Researcher: The target is a YcfA family protein from the Patescibacteria group: MPSREIKPRTLLKALLKAGFEIKRQRGSSHVFLERIRNSETRRTSISLHTRPLPFGTLRAILKQTGISEDELEDLL

The starting nanobody, numbered sequentially like the target, is: QLQLVESGGGLVQAGGSLRLSCTASGSTFIWGWFRQGPGKEREFVAYIIWDDPDPYYADSVKGRFTISRDNAKNTLYLQMNSLKSEDTAVYYCAALARYRDSEAVWGKGTRVTVSS

Folding the sequences together gives this model.
Amino acid sequence: MPSREIKPRTLLKALLKAGFEIKRQRGSSHVFLERIRNSETRRTSISLHTRPLPFGTLRAILKQTGISEDELEDLL
Amino acid sequence: QLQLVESGGGLVQAGGSLRLSCTASGSTFIWGWFRQGPGKEREFVAYIIWDDPDPYYADSVKGRFTISRDNAKNTLYLQMNSLKSEDTAVYYCAALARYRDSEAVWGKGTRVTVSS
């Protein structure tokens, strides 16, 4: 099974496609995203460096956003 | 602080073209376009990041829309070609300021209506 490497800027695009919006930034590259649907609020943040996300960081973001791995594949 | 002013919306027939403009009062980090169609949630259209040569597009507009910037005019453009009725929406320019902790800034929007 190949490991999927995903860059932060690619993940940002996927989150925007999933209905997340960028709310603010901190520092030079850290963006905070939020989605509110049917009284459910989901929040995450992404550091927009150029290297692929560590797998653990990607998993944490998927958990925070409620996006499954199958959903992520469709958003890519 | 950062201000964004959109222009260029209007009525156009399907298959036609329009160019939207967004002028910023300061330096931008992430700069892009979103749209909200009738009865729909606001959706991402396209954006650029100041240090990334490649723009990012929603699948629904890829190949038809082109985002670009003119640094001398501090202006972001969205060239919209091969317009379809489903492109009818209020188009919003949005940005994060480049050098400061900041909230995202949104323009007031410009309406695009594509008639069949």

Every structure and outcome here is computed by a predictive model rather than measured.

What do the binder edits I30L and L96F do together?

Modeller: Predicted binding is far weaker. In the reference, binder Ile30 in CDR1 touches target Ile22, while Leu96 in CDR3 lies against target Ile22, Arg24 and Gln25. The mutant cannot be placed reliably. Crowding is plausible, but neither edit is isolated.

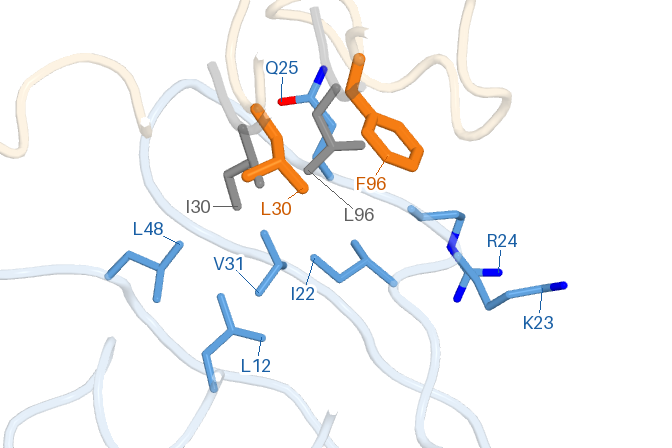
I30L and L96F near target Ile22, Arg24 and Gln25, with old side chains gray, new ones orange and target residues blue. In every panel, a dashed line is a polar contact in that particular model; the text counts only contacts that most of the models share.

Researcher: What about A104W in CDR3?

Modeller: The modelled interface deteriorates. Binder Ala104 pairs its backbone with target Lys23. Tryptophan meets target Ile22 and Gln25 instead, the binder shifts, and its Arg42 loses a salt bridge to target Glu21. Backbone pairing here probably needs a small side chain.

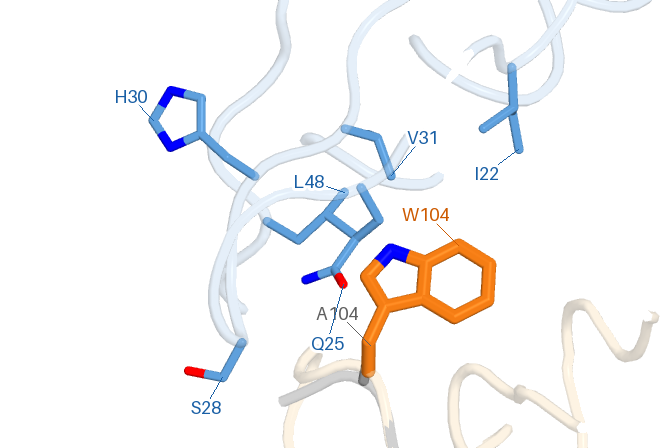
A104W near target Ile22 and Gln25, with the old binder overlaid on the new pose.

Researcher: And Y56V with S102I?

Modeller: That pair is computed to be highly unfavorable. Binder Tyr56 in CDR2 rests against target Arg9 and Lys13, and binder Ser102 pairs its backbone with target Gln25. With no dependable arrangement for the mutant, either edit could be responsible.

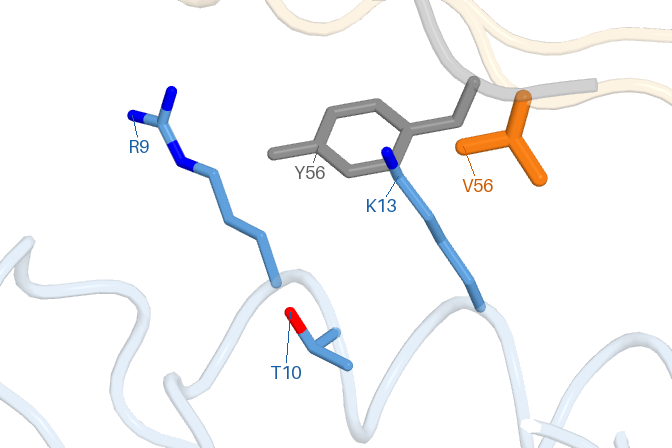
Y56V beside target Arg9, Thr10 and Lys13.

Researcher: How does E103Y fare?

Modeller: It is predicted to boost binding and becomes the reference. The CDR3 glutamate only grazes target Lys23 and Arg24, whereas tyrosine settles against Arg24. An aromatic ring offers arginine a broad surface, which may explain the gain.

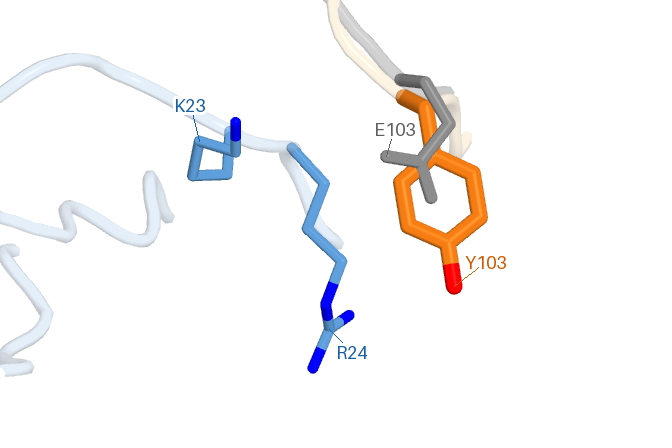
E103Y beside target Lys23 and Arg24.

Researcher: What happens with D51E in CDR2?

Modeller: The modelled interface deteriorates sharply. Binder Asp51 forms a salt bridge with target Arg9, while the longer glutamate finds no lasting partner despite its identical charge. That loss alone may not explain so large an effect.

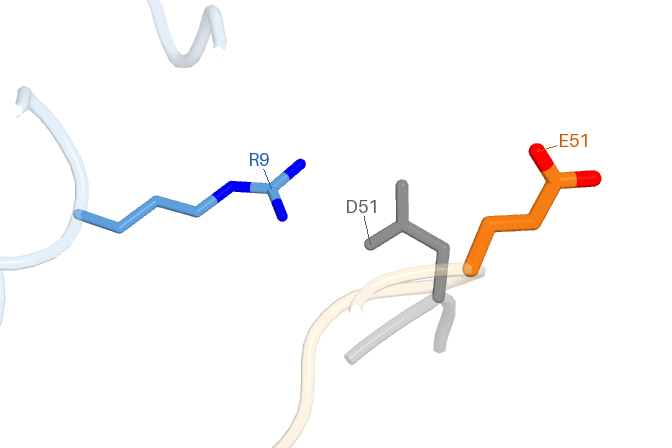
D51E near target Arg9.

Researcher: And Y47P, at the start of CDR2?

Modeller: Predicted binding is weaker. Both residues touch target Leu16, but neighboring contacts rearrange, and binder Phe44 leaves target Lys13 and Lys17. Proline may distort the strand facing this target helix.

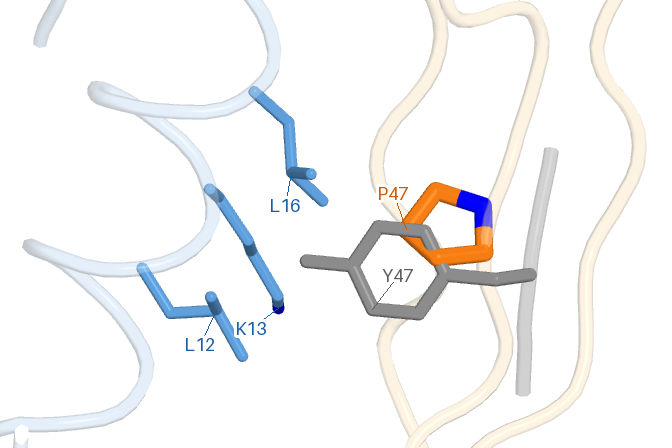
Y47P facing target Leu12, Lys13 and Leu16.

Researcher: What comes of F29Y with Y99G?

Modeller: The modelled interface improves, and both edits enter the reference. Binder residue 29 keeps its contact with target Ser29 and trades target Leu48 for Gln25. In CDR3, Tyr99 has no consistent partner, whereas the Gly99 backbone hydrogen-bonds to target Gln25. Glycine's flexibility may help, but the credit cannot be divided.

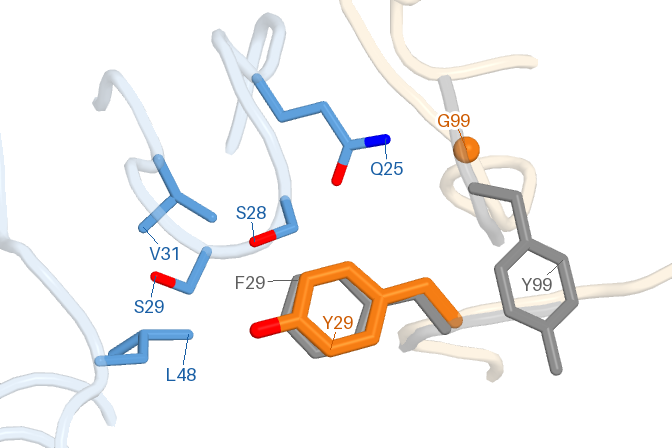
F29Y and Y99G around target Gln25, Ser29 and Leu48.

Researcher: How about I49E with R100H?

Modeller: They are predicted to diminish binding. In CDR2, Glu49 keeps isoleucine's contact with target Arg9 and adds a salt bridge, while binder residue 100 stays against target Gly27. However, binder Tyr29 leaves target Ser29, and binder Phe44 leaves target Lys13 and Lys17. Those losses may outweigh the new charge pair.

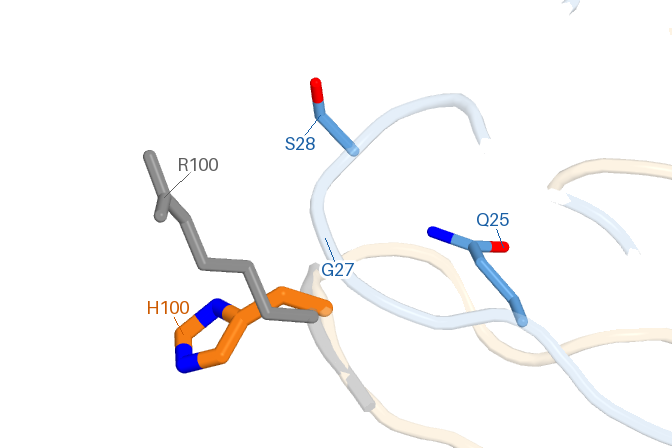
R100H near target Gln25, Gly27 and Ser28.

Researcher: What does P55K do?

Modeller: Predicted binding is essentially unchanged, so the reference stays. Neither proline nor lysine at this CDR2 position holds a contact with the target, which probably explains the tolerance.

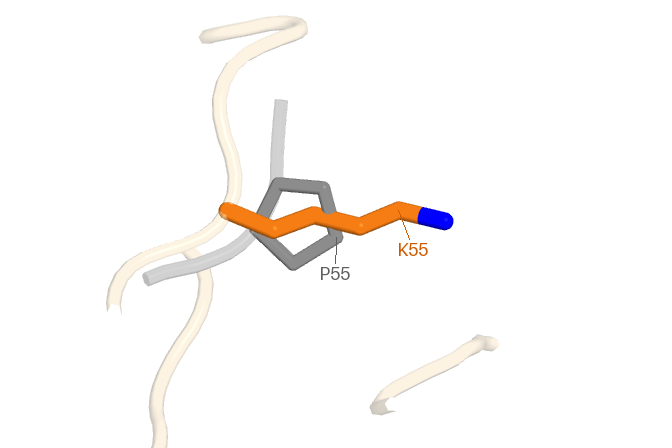
P55K, with no target residue close enough to draw.

Researcher: And Y47D, I49E and D101L together?

Modeller: Predicted binding is much weaker. In the reference, binder Tyr47 covers target Leu16 and binder Ile49 meets target Arg9. Binder Asp101 lies against target Arg26 and hydrogen-bonds to the backbone of neighboring Gly27. The mutant's placement is uncertain, but charge beside a leucine could be costly, and the Leu101 side chain cannot hydrogen-bond.

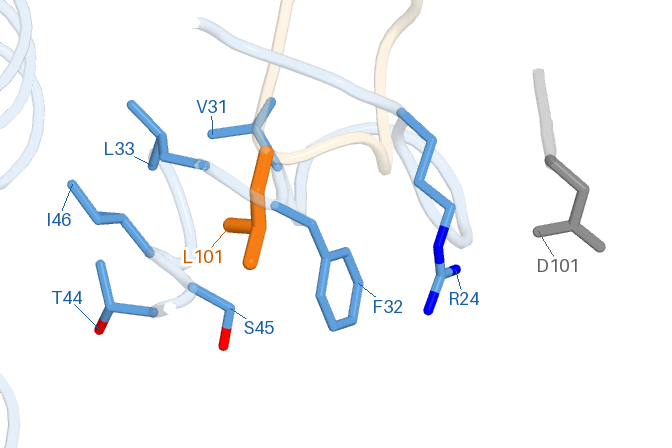
D101L overlaid on the earlier design's pose, with target Arg24, Val31 and Phe32.

Researcher: What about I30Y with Y47F?

Modeller: This mutant is computed to be unfavorable. Binder residue 30 extends from target Ile22 to Val31 and Leu48 as well, and binder residue 47 adds target Ile22 to Leu16. Yet target Lys13 loses its contact with binder Phe44 and its hydrogen bond to the binder's Tyr57 backbone. The added packing may come at the expense of the surrounding fit.

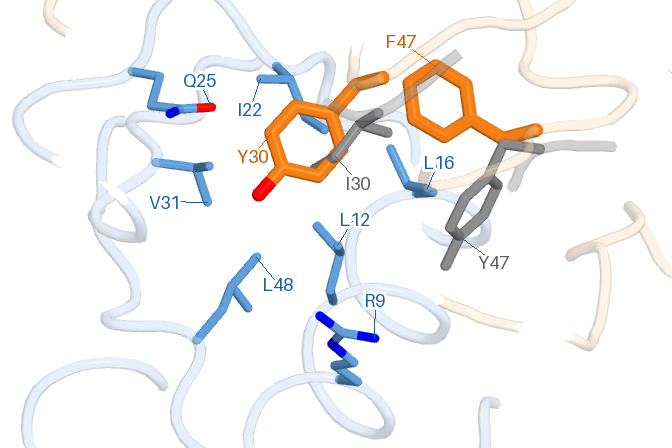
I30Y and Y47F among target Leu16, Ile22, Val31 and Leu48.

Researcher: How do L96F and S102Y fare?

Modeller: The modelled interface deteriorates severely. Binder Leu96 normally sits against the target strand, where Gln25 bonds to both the backbone and side chain of binder Ser102. No trustworthy pose emerges for the mutant. The rings may be too bulky, though L96F again comes with another edit.

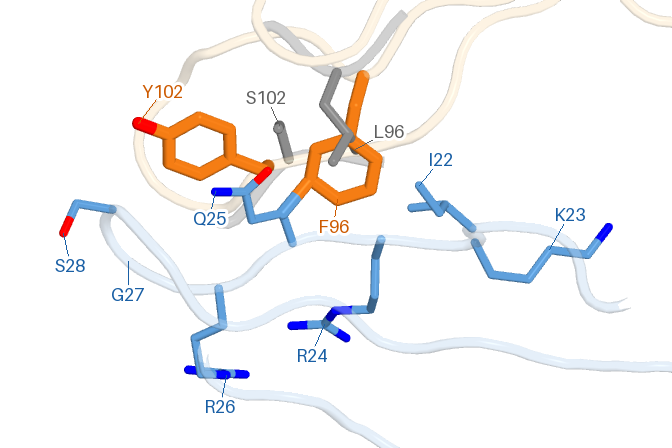
L96F and S102Y along target Ile22, Arg24 and Gln25.

Researcher: And D51W with R100T?

Modeller: They are predicted to diminish binding greatly. Binder residue 51 exchanges its salt bridge to target Arg9 for contacts with target Leu48 and Thr50, and binder Ile49 also loses Arg9. Binder Thr100 only brushes target Gly27, where arginine rested. Disturbed packing around Arg9 is a possible cause.

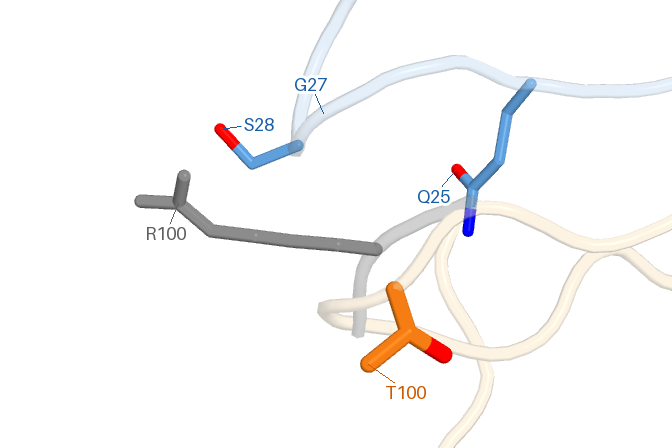
R100T near target Gln25, Gly27 and Ser28.

Researcher: What does I49E do alongside Y56W?

Modeller: Predicted binding is far weaker. Binder Glu49 again bridges to target Arg9, and binder Trp56 leans on target Lys13, which tyrosine hardly reaches in this reference. Binder Tyr29 and Phe44 lose the same contacts as with I49E and R100H. That casts suspicion on I49E, although it never appears alone.

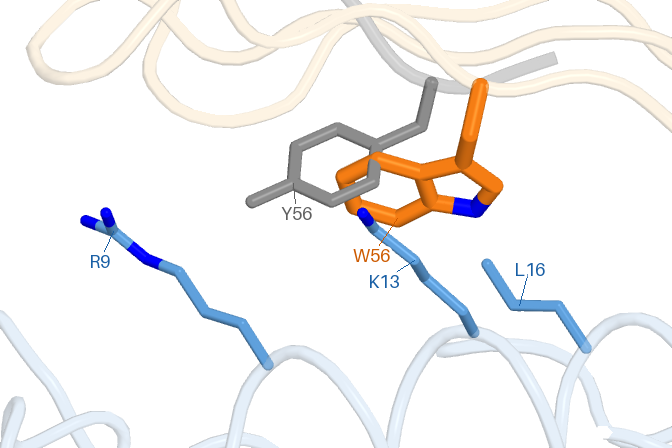
Y56W beside target Arg9, Lys13 and Leu16.

Researcher: What about D51G, D54N and P55K?

Modeller: Predicted binding is stronger, making this mutant the reference. Binder residue 51 loses its salt bridge to target Arg9, and residues 54 and 55 have no persistent target contact before or after. Elsewhere, binder Asp52 gains packing against Arg9, and binder Glu41 gains a salt bridge to target Arg37. The loop may settle differently, though no single edit earns the credit. The Asp51 bridge thus appears dispensable, so its loss leaves the D51E result unexplained.

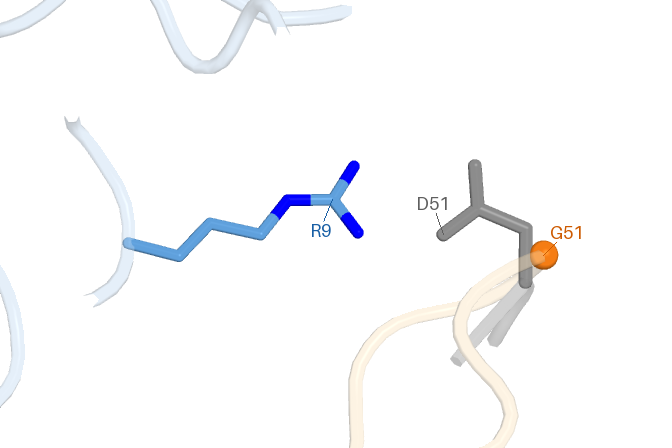
D51G near target Arg9.

Researcher: And K55T with A104F?

Modeller: The pair is computed to be strongly unfavorable. Binder Lys55 has no regular partner, whereas binder Ala104 sits against target Lys23 with their backbones paired. The mutant has no reliable placement. Given A104W and the tolerance of P55K, the bulky phenylalanine is the likelier cause.

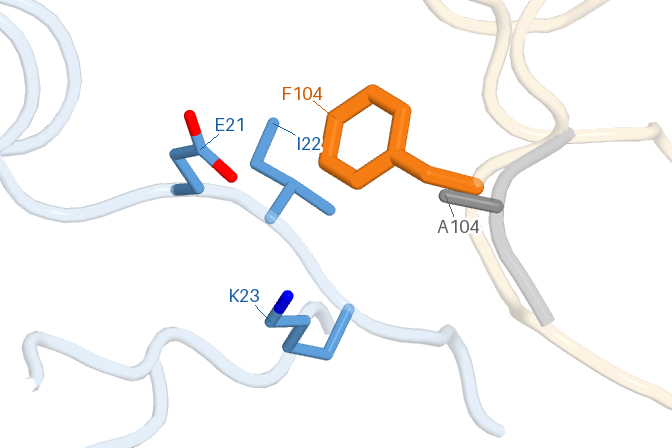
A104F overlaid on the earlier design's pose, near target Glu21, Ile22 and Lys23.

Researcher: Which design is best overall?

Modeller: The one carrying F29Y, D51G, D54N, P55K, Y99G and E103Y, whose predicted binding is far stronger than the starting nanobody's: QLQLVESGGGLVQAGGSLRLSCTASGSTYIWGWFRQGPGKEREFVAYIIWGDPNKYYADSVKGRFTISRDNAKNTLYLQMNSLKSEDTAVYYCAALARGRDSYAVWGKGTRVTVSS

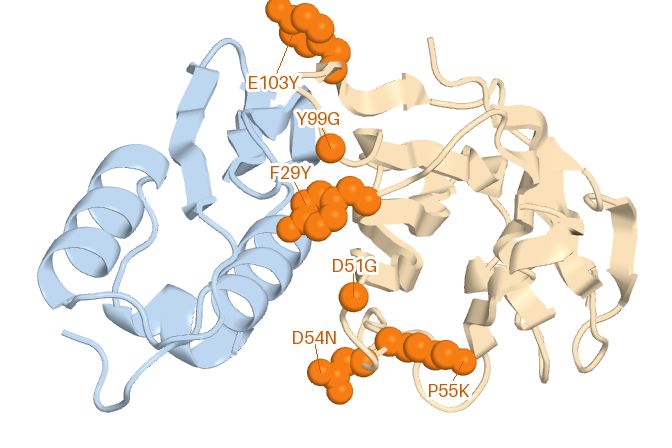
The final complex, with the target pale blue, the binder pale orange and side chains that differ from the start as orange spheres.

Researcher: What does this target want from a binder?

Modeller: The predictions favor a CDR3 that pairs its backbone with target Lys23 and Gln25 through small residues, Ala104 and Ser102. Around these, the binder does best with aliphatic Ile30 and Leu96 on target Ile22, aromatic Tyr103 on target Arg24, and Asp101 accepting a hydrogen bond from target Gly27.

On the target helix, they favor the binder's aromatic Phe44 and Tyr47 over target Leu16, and its hydrophobic Ile49 against target Arg9. Complementary charges complete the interface: binder Asp52, Asp59, Glu41 and Arg42 pair with target Arg9, Lys17, Arg37 and Glu21, respectively.

In the binder, they disfavor bulk at 104, proline at 47 and glutamate at 51. From combined edits only, they also caution against rings at 96 and 102, tryptophan at 51 and glutamate at 49. A new salt bridge or extra packing seems a poor trade when it pulls binder Phe44 away from the target helix.